Editing a minibinder against a bacterial dehydratase

The binder covered a patch of bacterial methylthioribulose-1-phosphate dehydratase formed by a helix rich in alanine and proline, the loop leading into it, and part of a neighboring helix. Small nonpolar side chains lay among serines and charged residues there. All structures and binding effects described here were computed, and none is an experimental finding.

Target sequence: MNKYELLNQFKLFGRDLFLMGINNSHSGNISHFSKGGEGVITITRSGAMLGNISINDLIETSLKPNEYSDKNASRELVVHRAIYETCGCQAIIHSHPPSAIALSLKTNLIRPIDAEGGYYFPQGIKVIEAASAVASPEVAAKIAPLLKTEKIVVVRGHGSFAAGKTLEECFLYTSVLESICKAIINYAIIANANI

Starting binder: QGYPENMEDMFGTPEGRAELKRQLDSIKKYLIELKENGDLELLKGAMKYVKLLAEDNKELVEKYDAKELIEALDFIEELEKQ

Here is the predicted structure of the unmutated complex.
């Protein structure tokens, strides 16, 4: 995928995440991994507005830390890099889905109650505990091995990391996660209202 | 700032070192749980990442004498003997 095609995908999914209310104006980060040569990670810069990505928001770096090429990359680069080192994925979306974040405070496993959620995630979506900090080795250590077999994982109170072969897959998993969580919350509201 | 500055602050400030220790302690607890639960593939992956973290930041570990990470590596070596 060339840089212009990749920019168009970053713009498309970043905008849709924002419009869906999954990310606020400055939350989240997106990356892609091109395997050719030593491999290239393209990641959103620190402070990028995902709903309005331009070429200057894209940082190119590698699997190995490099002080120069890593400059201004997302603070979550350490987690993205760990995932690429561990799984055969080529795309990652980190998002702050509000309903998923809320449910993550109440359970270690988000179990779908809707048919579509049950189709995509019949075993549920795992929630892990981690202190969220800048340059978060703890999150990387916990979620990168999980994403070898899971498509998306939630960090309690923080957000989600989706990994796939394409950014579209990551967007799908992220949007289904939030739909699952909205259904659960809406059902709980209806159940308490005796409707 | 960017990722390298954040890692330098992690190793090079008192607040960063306290946070690093907190995270490494959490990782050690997680490794024990994985081993007790028989989650061996997750255990291998998490241990591999800690080794990679130390290798990729070797210069910072030396520059700031990051004993917390060295101790985590020793813990992993002991855990592997079991």
């Amino acid at each position: 995928m060339n840089k212009y095609e990749l920019l168009n995908q970053f713009k498309l999914f970043g905008r849709d995440l924002f419009l869906m209310g999954i990310n606020n104006s400055h939350s989240g980060n997106i990356s892609h991994f091109s395997k050719g040569g030593e491999g290239v990670i393209t990641i959103t810069r620190s402070g990028a507005m995902l709903g309005n990505i331009s070429i200057n928001d894209l940082i190119e770096t590698s699997l190995k830390p490099n002080e120069y090429s890593d400059k201004n990359a997302s603070r979550e680069l350490v987690v993205h890099r760990a995932i690429y080192e561990t799984c055969g994925c080529q795309a990652i979306i980190h998002s702050h889905p509000p309903s998923a974040i809320a449910l993550s405070l109440k359970t270690n496993l988000i179990r779908p109650i809707d048919a579509e959620g049950g189709y995509y995630f019949p075993q549920g979506i795992k929630v892990i505990e981690a202190a969220s900090a800048v340059a978060s080795p703890e999150v990387a250590a916990k979620i990168a091995p999980l994403l070898k077999t899971e498509k998306i994982v939630v960090v309690r109170g923080h957000g989600s990391f989706a990994a796939g072969k394409t950014l579209e897959e990551c967007f799908l998993y992220t949007s289904v996660l939030e739909s699952i969580c909205k259904a659960i919350i809406n059902y709980a509201i209806i159940a308490n209202a005796n409707i | 700032q960017g990722y390298p500055e954040n890692m330098e602050d992690m190793f090079g400030t008192p607040e960063g070192r306290a946070e690093l220790k907190r995270q490494l302690d959490s990782i050690k607890k997680y490794l024990i749980e994985l081993k007790e639960n028989g989650d061996l593939e997750l255990l291998k992956g998490a241990m591999k990442y800690v080794k990679l973290l130390a290798e990729d930041n070797k210069e910072l570990v030396e520059k700031y004498d990051a004993k917390e990470l060295i101790e985590a590596l020793d813990f992993i070596e002991e855990l592997e003997k079991q």

The binder's second helix met target E138, A141 and K142, while its third ran from P145 and L146 across P137 to E85 and P65. Each trial was compared with the baseline, the best design up to that point.

Trial 1 changed Q to M at position 1, and the edit was predicted to be tolerated. At the binder's tip, Q1 had only grazed target R75, and methionine found no lasting partner. There seemed little to lose here, and the baseline stayed.

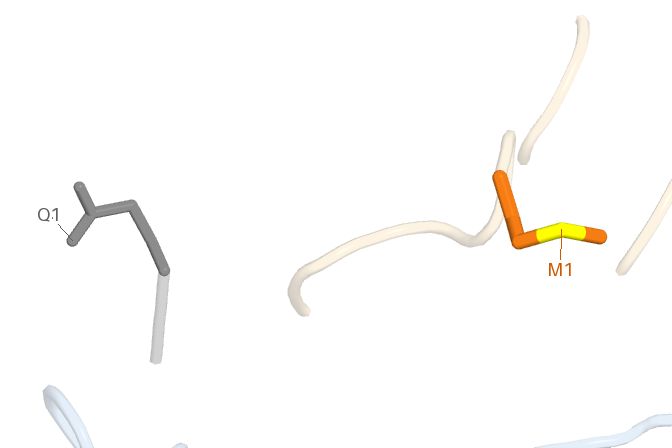
Q to M at position 1, with the old binder laid onto the new pose and no target residue close enough to draw; close-ups show old side chains in gray, new ones in orange and target residues in blue. Only one of the repeated predictions is pictured each time, with dashes for its possible hydrogen bonds; the text counts only contacts that most of the models share.

Trial 2 combined Y to D at position 3, Y to K at 30, L to Q at 42 and L to V at 53. Predicted affinity fell sharply, and the set was dropped. Y3, in the opening loop, had no steady contact, but Y30 in the second helix had rested against target K142. In the third helix, L42 had covered P145 and L146, and L53 had covered P137. The variant could not be placed reliably. Loss of nonpolar contact was a plausible cause, though no single edit could be blamed.

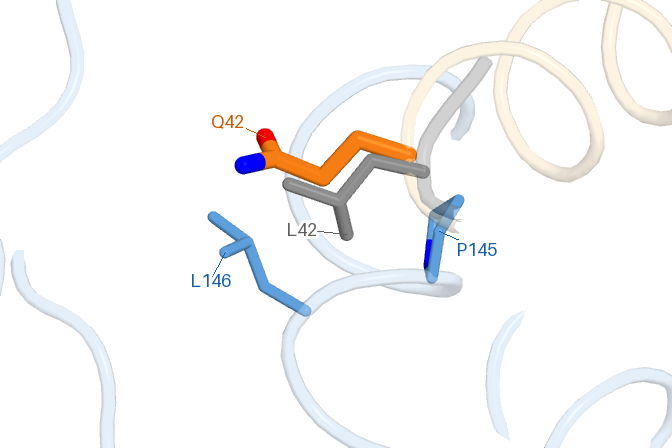
L to Q at position 42 beside target P145 and L146, with the variant laid onto the earlier pose.

Trial 3 changed A to S at position 46, which was predicted to strengthen binding. This third-helix alanine had only brushed target A141 and P145, whereas serine formed a hydrogen bond to the backbone of A141. A hydroxyl adds little bulk, which probably suited such a close approach. S46 joined the baseline.

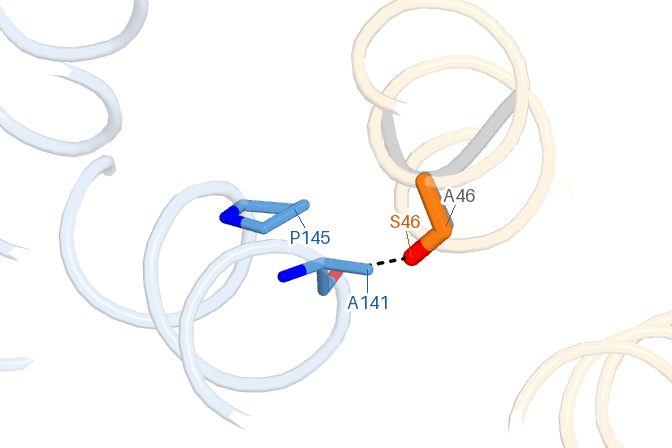
A to S at position 46, with target A141 and P145.

In trial 4, L to F at position 53 was expected to help. Both side chains lay against target P137 from the third helix, but an aromatic ring offers proline a broad, flat face, which may have made the better fit. Binder Q23 also gained contact with P137. F53 was carried forward.

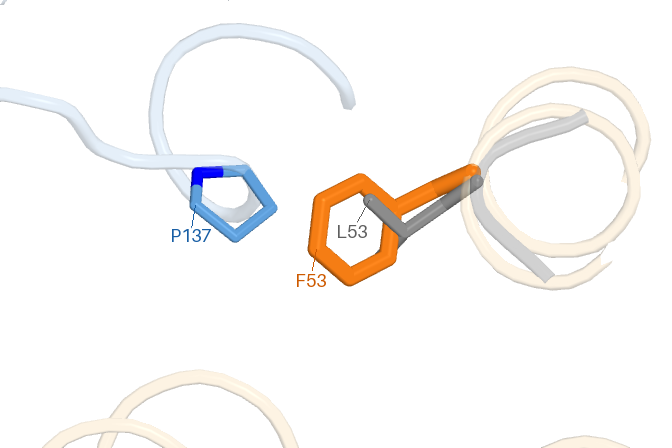
L to F at position 53, with target P137.

Trial 5, Q to L at position 23, was predicted to be severely damaging. From the second helix, glutamine had nestled against target S132, S136, P137 and E138, hydrogen bonding to both serines and to the backbone of E138. Leucine cannot make such bonds with its side chain and kept only a contact with S132. This polar spot seemed to need the amide, and Q23 stayed.

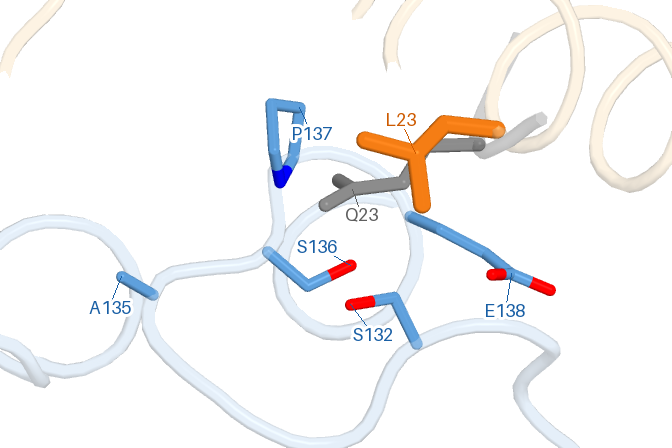
Q to L at position 23, with target S132, A135, S136, P137 and E138.

Trial 6 put V in place of Y at position 30, leaving the binder far less likely to bind, by the model. Tyrosine had lain against target K142, and with valine no reliable bound arrangement emerged. A short, branched side chain probably could not replace a ring alongside lysine's long carbon chain. The edit was discarded.

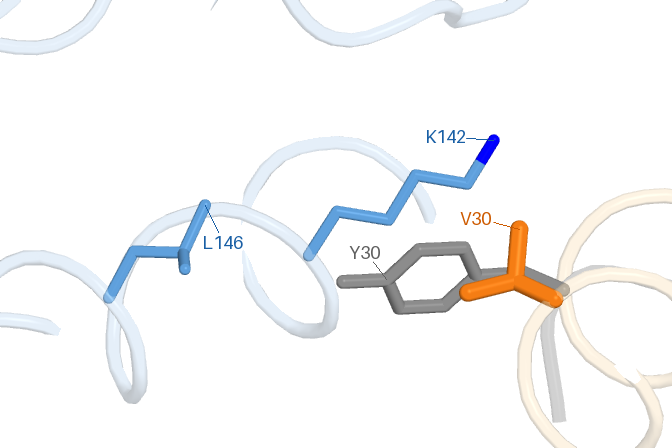
Y to V at position 30, with target K142 and L146.

With E to L at position 19 in trial 7, predicted affinity held roughly steady. Both residues merely skimmed target S132 from the second helix, so exchanging charge for a nonpolar group apparently mattered little. The baseline kept E19.

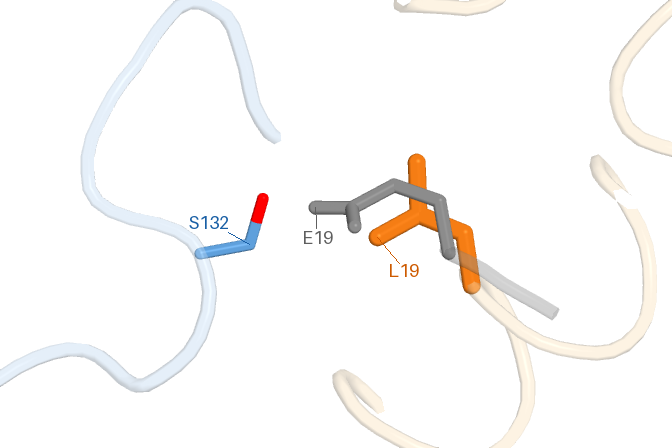
E to L at position 19, with target S132.

Trial 8 brought together Q to E at position 23, L to E at 42, S to A at 46 and Y to R at 49. The set was expected to hurt badly and was not kept. The model found no dependable placement for it. Glutamate at 23 lacked the amide's hydrogen bond donor near acidic target E138, and alanine removed the hydroxyl that had reached A141. Charges also replaced L42 and Y49, the latter a third-helix residue that had spanned target A82, P137, A140 and A141. Any of these could have contributed.

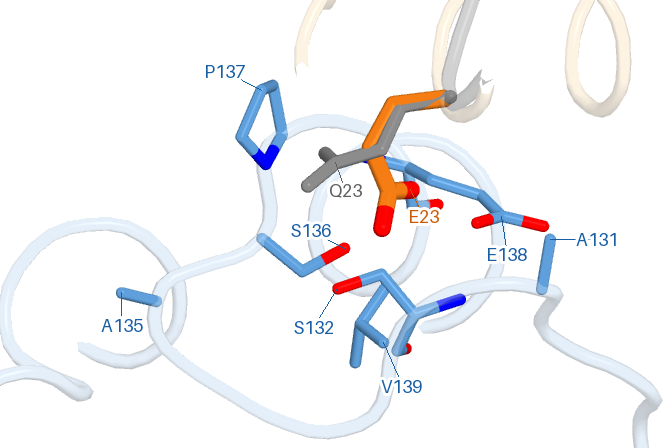
Q to E at position 23 near target A131, S132 and A135 through V139, with the variant laid onto the earlier pose.

Trial 9 made the edits E to Q at position 19, S to G at 26, D to E at 39 and L to K at 52. Together they were predicted to be advantageous, and all entered the baseline. Q19 formed a hydrogen bond to target S132. In the third helix, K52 preserved leucine's contact with target E85 and added a salt bridge, as lysine's carbon chain and charged tip allow. Glycine at 26, in the second helix, gave up serine's hydrogen bonds to E138 and K142 and hardly reached either. Loop position 39 had no lasting contact before or after. The new polar pairings may have outweighed the lost ones, but no edit was tested alone.

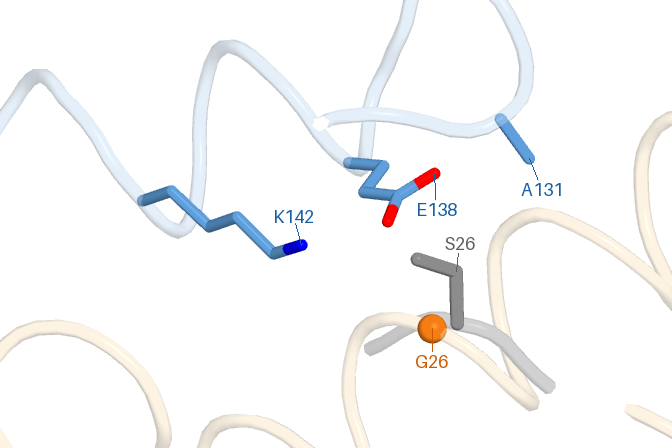
S to G at position 26, with target A131, E138 and K142.

Trial 10 changed F back to L at position 53, and predicted affinity fell. Leucine still met target P137, so the partner was the same. The result agreed with trial 4 in suggesting that a ring fitted this proline better, and F53 remained.

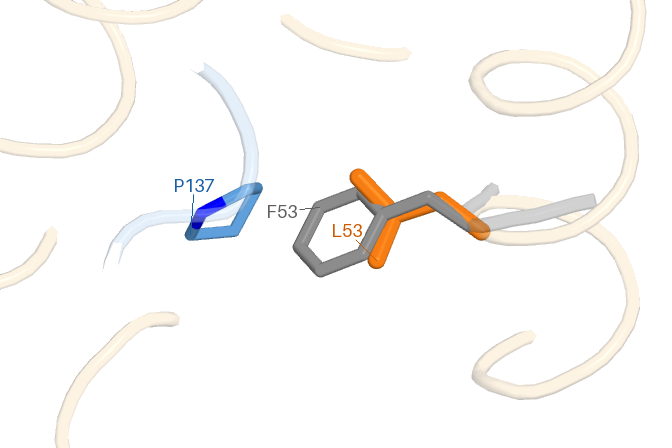
F to L at position 53, with target P137.

In trial 11, L to F at position 42 was predicted to weaken binding. Phenylalanine touched target P145 and L146 just as leucine had, so the contacts did not explain the drop. The rigid ring may have been a poorer shape for this spot. L42 was retained.

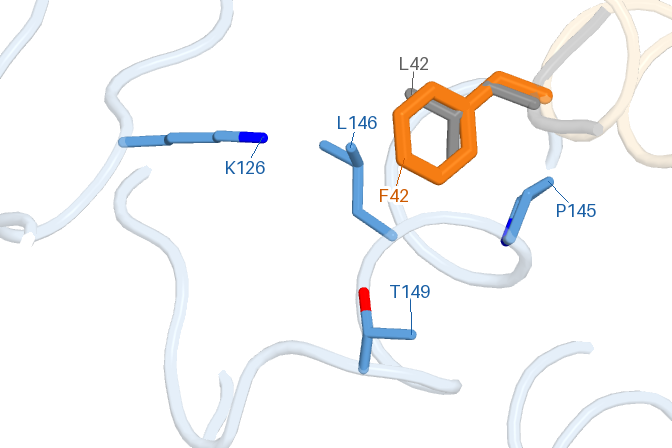
L to F at position 42, with target K126, P145, L146 and T149.

Trial 12 joined Q to N at position 19, Y to Q at 30, L to K at 42 and D to G at 56. By the model, this variant was much less likely to bind, and it was set aside. The original residues had held target S132, K142, the P145 and L146 patch, and P65, respectively, but the variant had no trustworthy pose. A charge facing a nonpolar patch, the loss of a ring and a flexible glycine in the third helix were all possible costs that could not be separated.

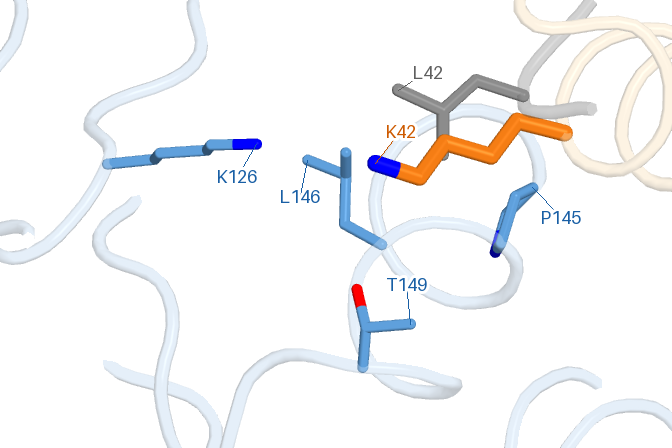
L to K at position 42, with target K126, P145, L146 and T149.

Trial 13 changed Y to F at position 3, with essentially no effect on predicted binding. In this baseline, the loop tyrosine had settled against target S132 and V134, while phenylalanine made no persistent contact. That interaction therefore seemed dispensable, though Y3 stayed.

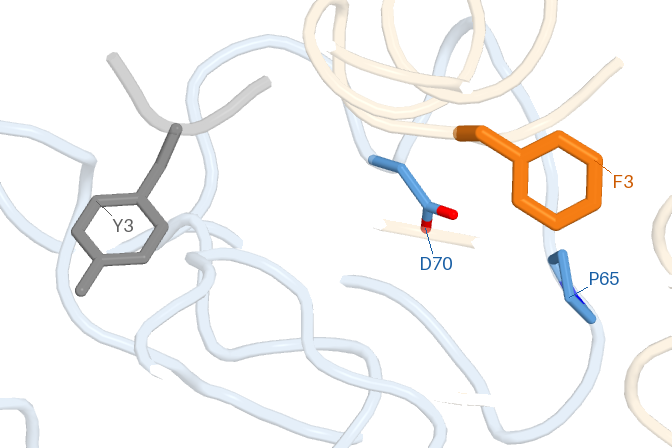
Y to F at position 3 with target P65 and D70, the old binder laid onto the new pose.

R to T at position 22, in trial 14, was predicted to be tolerated. Both side chains made only glancing contact with target A131 and E138 from the second helix. Arginine had formed no steady salt bridge with E138, which may explain why its charge was not missed. The baseline was unchanged.

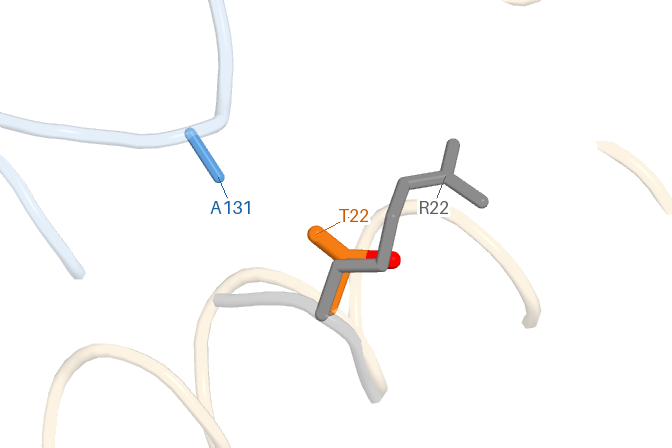
R to T at position 22, with target A131.

Trial 15 tried Y to K at position 30 on its own, and it was expected to hurt. Lysine still lay against target K142, but it presumably made a poorer surface than the ring and brought like charges together. Y30 was kept.

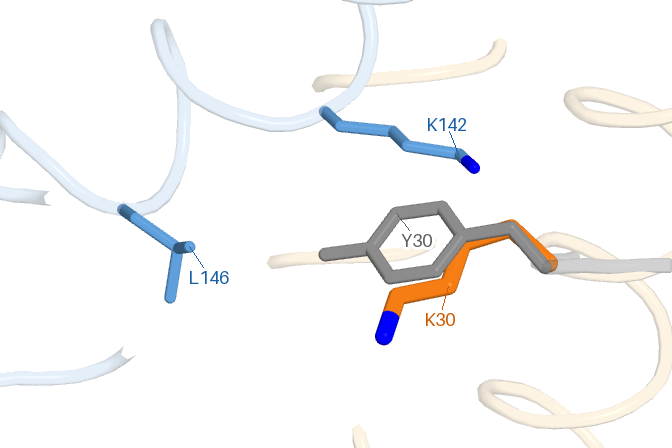
Y to K at position 30, with target K142 and L146.

In trial 16, Y to E at position 30 was predicted to weaken binding greatly, and it too was rejected. Glutamate touched target K142 without forming a salt bridge, and binder Y3 lost its contact with V134. Since the opposite charge fared even worse than lysine, repulsion alone could not account for this position. Loss of the aromatic ring was what valine, lysine and glutamate had in common.

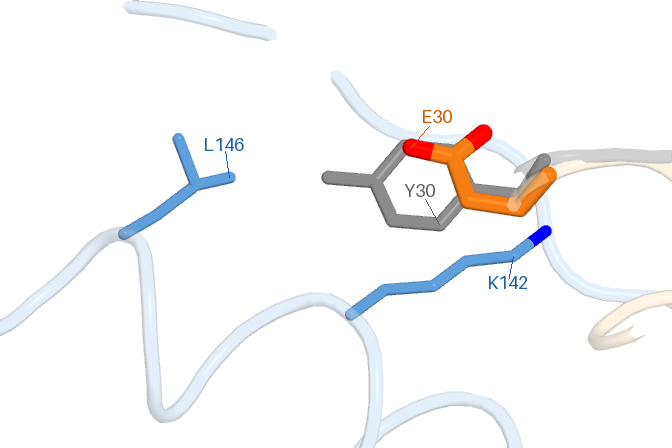
Y to E at position 30, with target K142 and L146.

The best design overall came from trial 9 and carried Q19, G26, E39, S46, K52 and F53. It had a confidently modelled interface and was predicted to bind far better than the start.

Final binder: QGYPENMEDMFGTPEGRAQLKRQLDGIKKYLIELKENGELELLKGSMKYVKKFAEDNKELVEKYDAKELIEALDFIEELEKQ

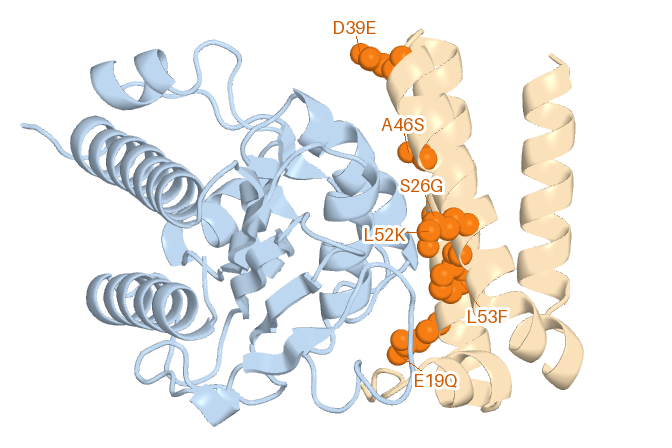
The final complex, with the target in pale blue, the binder in pale orange and side chains that differ from the start as orange spheres.

On this target, the predictions favored aromatic rings at binder position 30, against K142, and at 53, against P137, with leucine preferred to phenylalanine at 42, over P145 and L146. They also favored well-placed hydrogen bonds: glutamine at 23 for the surface around S136 and the E138 backbone, and serine at 46 for the A141 backbone. I27 and Y49 covered the alanine-rich middle, though neither was tested alone. Q19 beside S132 and K52 beside E85 were supported only as part of a group, and positions 1, 3 and 22 accepted the single edits tried. The predictions argued against a nonpolar replacement for Q23, a short or charged replacement for Y30, and sets of edits that put polar or charged groups onto the target's nonpolar patches.